# Side-chain changes in a minibinder against EngB

The target was the probable GTP-binding protein EngB from Eubacteriales.

Target sequence: MAQYGNFAGKGLPQIAVAGKSNVGKSSLINKLCNRNKLAKTSATPGKTKLINVFLLNRSFHLIDLPGYGFARVDKAEKARWGKMMQEYFENSEELRHVFCLVDIRHEPTEDDKQMNTFLRQMGIPFTVIATKADKISRGARQKQLAPICRALFVQPWEVICWSSEDGTGRDQVQKLLDEVLMEPVEEAEGPSMAELEEGAPIRWEDK

Starting binder sequence: SPLEGLTSGELAEAKRQLRQWFLERFIAIYEELKAKGFDALGRKILRRQYRDYKWRMKHFGVPTKELDELYRKFMS

Folding the sequences together gives this model.
Amino acid sequence: MAQYGNFAGKGLPQIAVAGKSNVGKSSLINKLCNRNKLAKTSATPGKTKLINVFLLNRSFHLIDLPGYGFARVDKAEKARWGKMMQEYFENSEELRHVFCLVDIRHEPTEDDKQMNTFLRQMGIPFTVIATKADKISRGARQKQLAPICRALFVQPWEVICWSSEDGTGRDQVQKLLDEVLMEPVEEAEGPSMAELEEGAPIRWEDK
Amino acid sequence: SPLEGLTSGELAEAKRQLRQWFLERFIAIYEELKAKGFDALGRKILRRQYRDYKWRMKHFGVPTKELDELYRKFMS
């Protein structure tokens, strides 16, 4: 039986990236891997597709969660994806933060809203990344933030405007990432040493 | 950032409002979890929210002492 509570093994913090297909998730991940030292990549089977895992700075994992909202999946496949995500969010002790990507030009989808509701209900810290900010003017960005905040029930300070093209938001996201990862483990009641031994060796050998 | 571009007086007031928002929201989260029985999952959720809010309050330069006191009280 597959265990979906931990995609990258135990012992290191995890930062997950979520978003609709084609929202710019791969571009953001590439920029984070450029700014942080990419040491290793791996892929772990999920129920519907592979989950990419990036070891950065030899100190944390960036988890590329499967894109949602793709039009070709049937209801059963969507339900399996939802169950996998719920199990991960309920059981992971390593998950520190989720970047929820939305395109700044569009209203968040129902899947975006559902993801944010799940994260809030589970107490999982997240930040909304409003992508493709270079495609609209700076004044228009402020105008677009209001409907995004309303739809996702977030405050403006929970949103960072981002562009892989012109660098908007890169320093802000990196600073957030660095600060989240500096949180002391003892405050988190982290995994036991037995859990660390169980998960880590398998992940490191897959490359 | 909600604090960007503010004068020193506006900054002090904005920080007070952020602190109050975080504390009130944290209490509301606890009350919801308590209404559900405050089991092991509820404690995990509150711990996560405490860590998140403490980090965010530090990020904004907002004192965290009262958040710490609430957390200890609620988890006792």
């Amino acid at each position: 039986m597959a265990q979906y509570g931990n995609f990258a093994g135990k012992g290191l913090p995890q930062i997950a990236v979520a978003g609709k297909s084609n929202v710019g998730k791969s571009s953001l991940i590439n920029k984070l891997c450029n700014r942080n030292k990419l040491a290793k990549t791996s892929a772990t089977p999920g129920k519907t597709k592979l989950i990419n895992v990036f070891l950065l700075n030899r100190s944390f994992h960036l988890i590329d969660l499967p894109g949602y909202g793709f039009a070709r999946v049937d209801k059963a496949e969507k339900a399996r994806w939802g169950k996998m995500m719920q199990e991960y969010f309920e059981n992971s002790e390593e998950l520190r933060h989720v970047f929820c990507l939305v395109d700044i030009r569009h209203e968040p989808t129902e899947d975006d809203k559902q993801m944010n509701t799940f994260l809030r209900q589970m107490g999982i810290p997240f930040t909304v990344i409003a992508t493709k900010a270079d495609k609209i003017s700076r004044g228009a960005r402020q105008k677009q933030l209001a409907p995004i905040c309303r739809a996702l029930f977030v405050q403006p300070w929970e949103v960072i405007c981002w562009s892989s093209e012109d660098g908007t938001g890169r320093d802000q996201v990196q600073k957030l990432l660095d600060e989240v990862l500096m949180e002391p483990v003892e405050e988190a009641e982290g995994p036991s040493m037995a859990e660390l031994e169980e998960g880590a060796p398998i992940r490191w050998e897959d490359k | 950032s909600p604090l960007e571009g503010l004068t020193s007086g506006e900054l002090a007031e904005a920080k007070r409002q952020l602190r109050q928002w975080f504390l009130e929201r944290f209490i509301a989260i606890y009350e919801e979890l308590k209404a559900k029985g405050f089991d092991a999952l509820g404690r995990k959720i509150l711990r996560r929210q405490y860590r998140d809010y403490k980090w965010r309050m530090k990020h904004f330069g907002v004192p965290t002492k009262e958040l710490d006191e609430l957390y200890r009280k609620f988890m006792s």

All structures and binding effects described here were computed, and none was measured.

## Binder helix 2

The binder with R48G was predicted to bind far less avidly than the starting design, which served as the current lead. From helix 2, R48 had hydrogen-bonded to the backbone of target F89, S92 and M122 and lain against G123 and I124. Arginine can reach several backbone carbonyls at once, whereas glycine has no side chain and tends to weaken a helix. Either loss may have mattered, but the variant could not be placed reliably on the target, so its contacts were unknown.

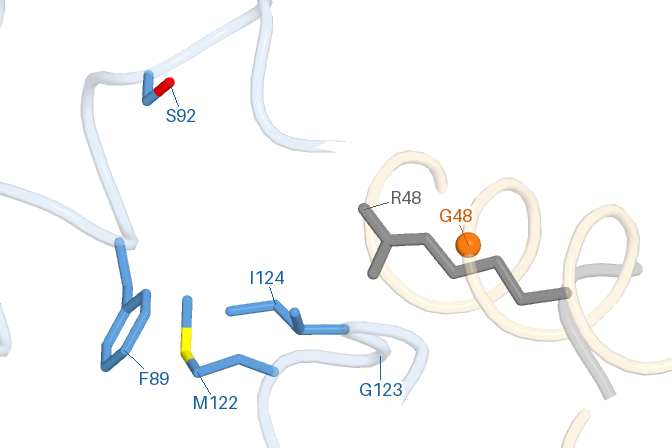
R48G near target F89, S92, M122, G123 and I124, with the old side chain in gray, the new residue in orange and target residues in blue. Here and below, any dashes link polar atoms that lie close in one sampled model; the discussion ignores those that don't recur across predictions.

The R56Y variant engaged the target far less strongly than the current lead in the prediction. R56, also in helix 2, had formed a hydrogen bond with the backbone of F126 in a target strand. A rigid tyrosine ring probably could not reproduce the reach and geometry of arginine, although this variant also lacked a dependable binding mode with which to check that idea.

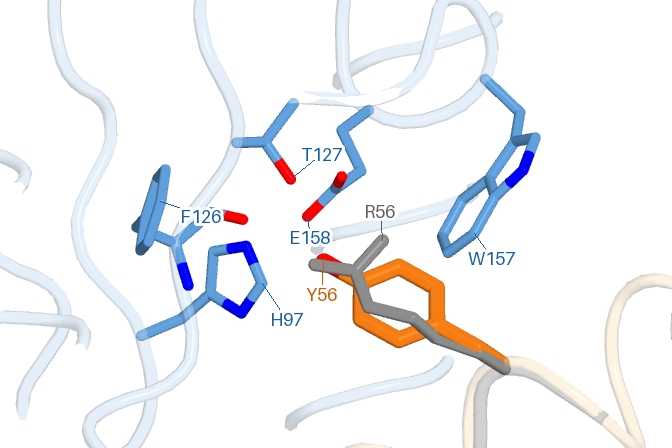
R56Y laid onto the earlier design's pose, with target H97, F126, T127, W157 and E158.

The change W55Y was predicted to hurt binding. In helix 2, W55 had rested against target H97, L176 and V180. Tyrosine kept L176 and both touched and hydrogen-bonded to E179, but no longer reached H97 or V180. The new hydrogen bond apparently did not make up for the surface given up by the smaller ring.

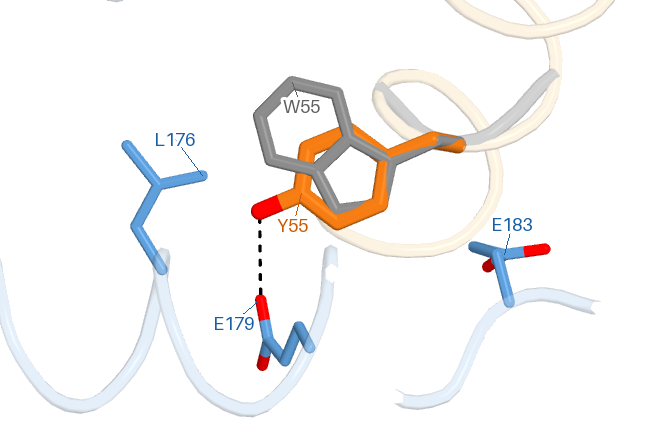
W55Y with target L176, E179 and E183, with the old binder laid onto the new pose.

## The target's W157 patch and E179 helix

The binder with L18R was expected to bind less avidly than the current lead. L18, in helix 1, had packed against target W157. Arginine still did so, but the binder shifted: its P2 left W157, its K44 lost a salt bridge to target E93, and its W55 left target H97. Binder R25 also came near the like-charged target R120. The long, charged side chain seemed to fit this hydrophobic spot poorly, with costs spread across the interface.

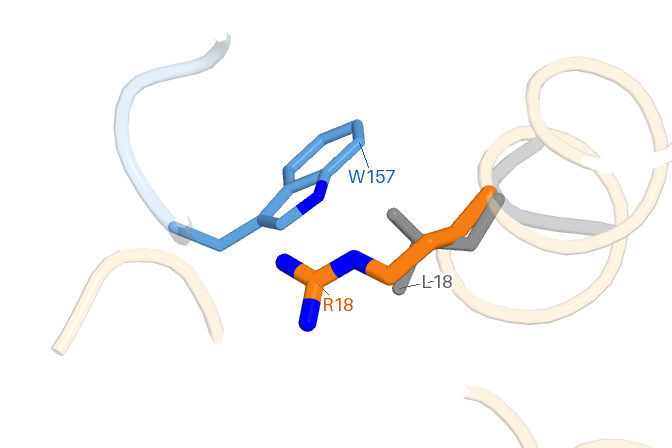
L18R beside target W157, with the old binder laid onto the new pose.

The W55R variant was computed to engage the target more strongly than the current lead. Arginine gave up the tryptophan's contacts with target H97 and L176, kept V180, and lay along E179 and E183, forming a salt bridge with E179. The binder moved, and its R48 lost the hydrogen bond to the backbone of target F89. Unlike tyrosine, arginine supplied a complementary charge while still reaching V180, which plausibly outweighed these losses. W55R was carried forward into the new lead.

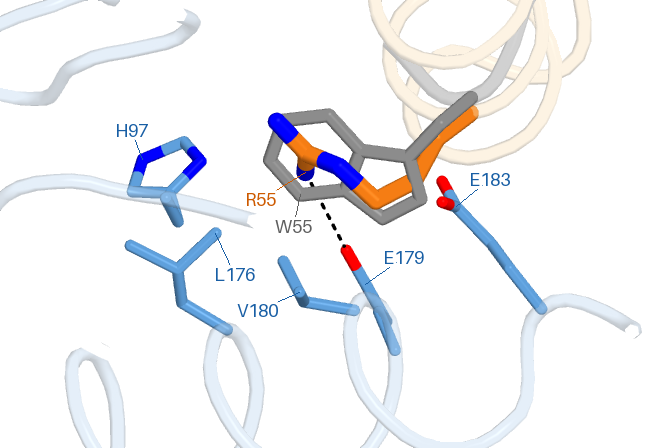
W55R among target H97, L176, E179, V180 and E183.

## Around target R120

Introducing Q49Y helped predicted binding. Q49, in helix 2, had contacted only G123 in a target loop. Tyrosine kept that contact, packed against target R120 and hydrogen-bonded to its backbone. A flat ring can lie close to glycine and along an arginine side chain while holding out a hydroxyl, a combination that likely suited this site. The current lead now carried both Q49Y and W55R.

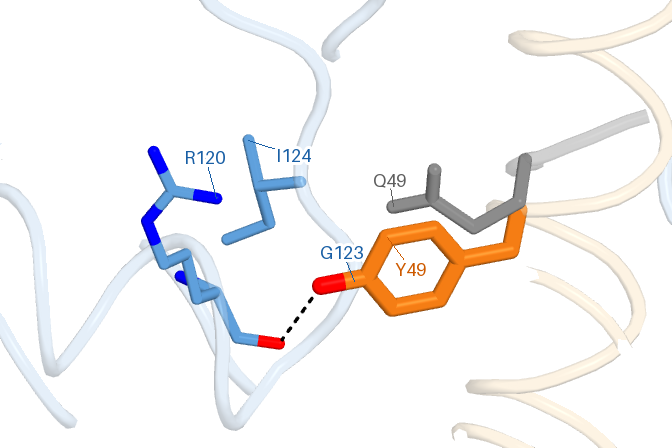
Q49Y with target R120, G123 and I124.

The binder with R25H was predicted to bind about as avidly as the current lead. R25, in helix 1, had sat near the positive charge of target R120, whereas histidine made no persistent contact with the target. Removing the like-charge pairing brought no clear benefit, perhaps because flexible, solvated arginines repel only weakly. R25 was retained.

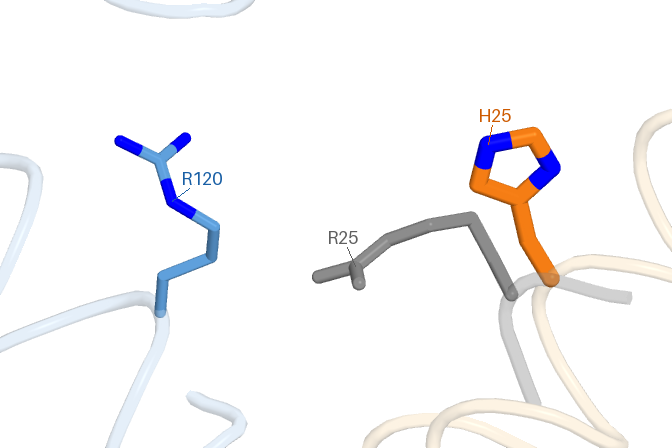
R25H near target R120.

In the model, the Y49K variant engaged the target less strongly than the current lead. Lysine still touched target G123 but lost the tyrosine's packing and backbone hydrogen bond at R120. It had no ring to lay against that residue, and its positive charge may have been a further handicap.

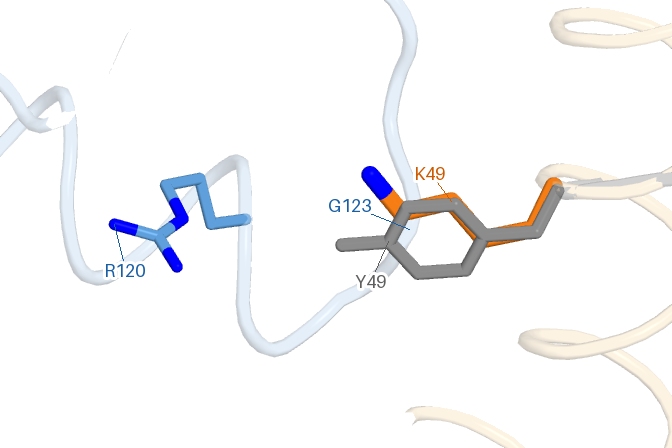
Y49K with target R120 and G123.

## The binder's periphery

The change Y50F made little difference to predicted binding and was not kept. Although this helix 2 position adjoined binder Y49, neither tyrosine nor phenylalanine contacted the target consistently, so the hydroxyl appeared to have no role at the interface.

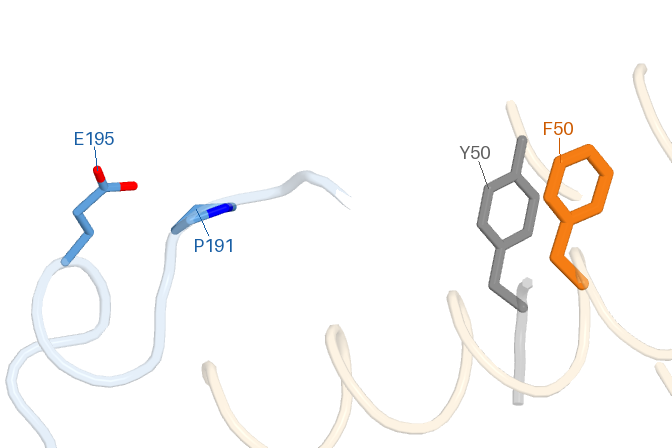
Y50F with target P191 and E195.

The binder with E31K was expected to bind about as avidly as the current lead. Neither side chain at this helix 1 position had a lasting target partner, which probably explained why even a charge reversal was tolerated. E31 stayed in place.

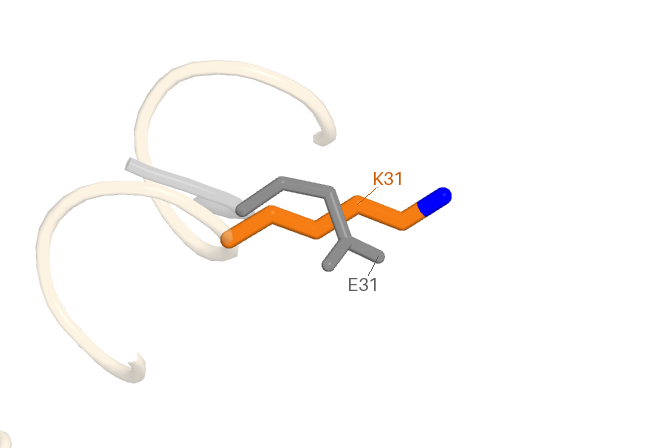
E31K, with no target residue close enough to be drawn.

## The W157 patch and other binder positions

The W21Y variant was modelled as engaging the target about as strongly as the current lead. W21, in helix 1, had packed against target Q155 and W157, and tyrosine preserved both contacts. The smaller aromatic ring thus seemed sufficient but offered no advantage, and W21 was retained.

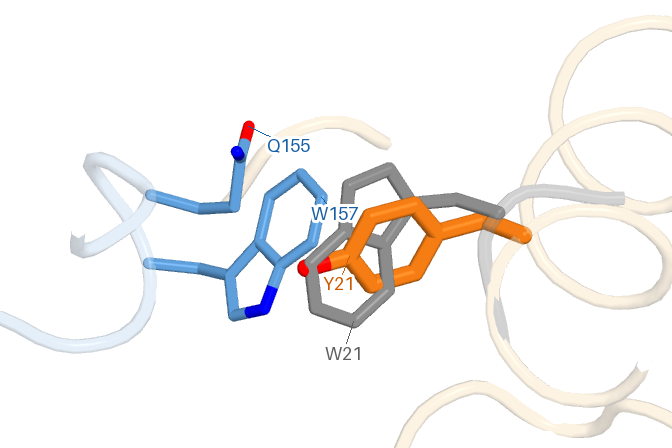
W21Y against target Q155 and W157.

Making the change L18E weakened predicted binding. Glutamate only grazed target W157, against which leucine had packed. The binder shifted, and its H59 no longer packed against target E179. Both charges had now been tried at position 18, and each had displaced the binder, suggesting that the site called for a nonpolar side chain.

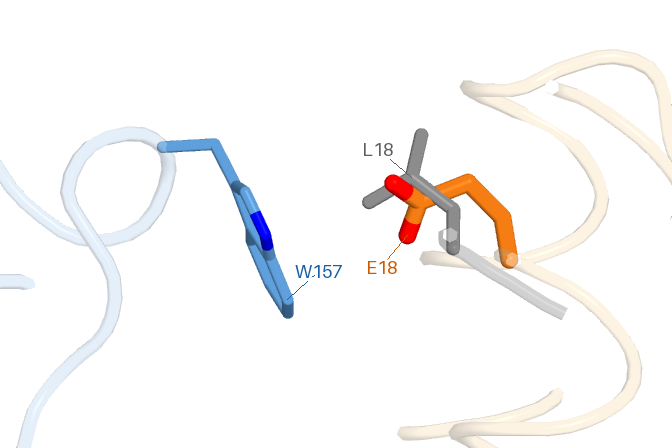
L18E beside target W157.

The binder with Y49D was predicted to bind less avidly than the current lead. The short aspartate made only marginal contact with target G123 and lost the tyrosine's interactions with R120. Despite its opposite charge, it formed no salt bridge with that arginine. Together with Y49K, this suggested that shape and hydrogen-bonding reach mattered more here than charge.

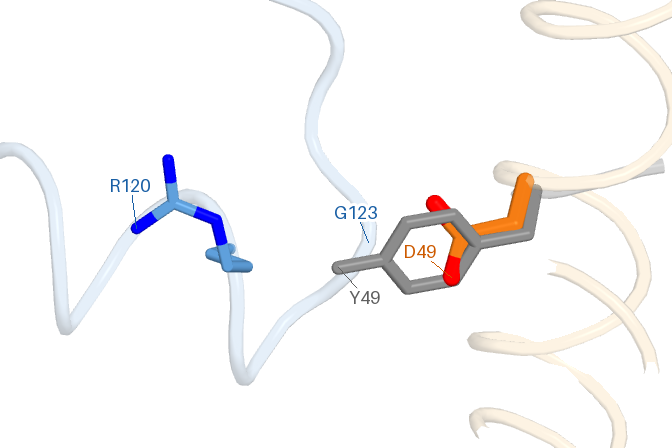
Y49D with target R120 and G123.

The R72K variant engaged the target about as strongly as the current lead in the calculation, and was not adopted. This helix 3 position had no stable target contact before or after the change, and the positive charge was conserved, so there was little to disturb.

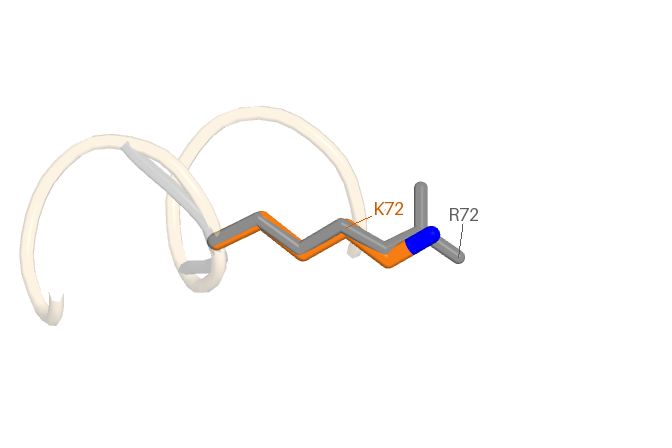
R72K, with the old binder laid onto the new pose and no target residue close enough to be drawn.

The change F60I was predicted to hurt binding. F60, in helix 2, had packed against target W157, whereas isoleucine kept no regular contact with the target. Hydrophobicity alone was evidently insufficient, probably because the shorter, branched side chain could not reach the indole ring.

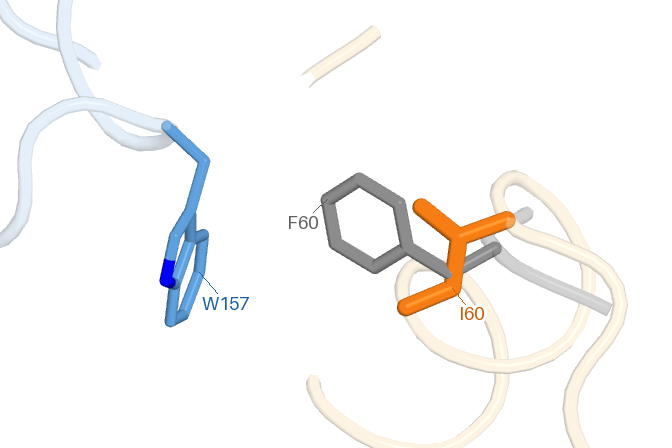
F60I near target W157.

## What the predictions favored

The best design overall carried Q49Y and W55R. It had a confidently modelled interface and was predicted to bind far more strongly than the starting design.

Final binder sequence: SPLEGLTSGELAEAKRQLRQWFLERFIAIYEELKAKGFDALGRKILRRYYRDYKRRMKHFGVPTKELDELYRKFMS

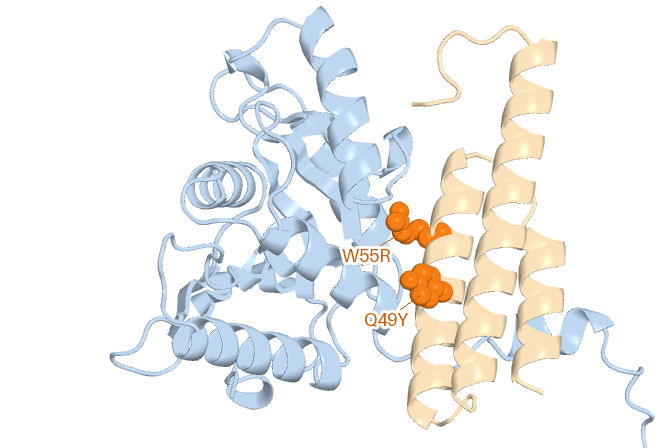
The whole final complex, with the target in pale blue, the binder in pale orange and the side chains that differ from the start as orange spheres.

The predictions favored an interface carried mainly by binder helix 2. Arginines at positions 48 and 56 hydrogen-bonded to the target backbone, at M122 and F126 in the final design, and replacing them caused the largest predicted losses, though only one substitute was tried for each. Position 55 did best with a long, positive side chain that paired with target E179 and touched V180. Position 49 did best with tyrosine, which lay over target R120 and G123 and hydrogen-bonded to the R120 backbone.

Around target W157, the predictions favored nonpolar leucine at binder position 18, either tryptophan or tyrosine at 21, and phenylalanine at 60. The changes tried at binder positions 25, 31, 50 and 72 had little effect. The changes to avoid, according to the models, were glycine at 48, tyrosine at 55 or 56, charged residues at 18, lysine or aspartate at 49, and isoleucine in place of the ring at 60.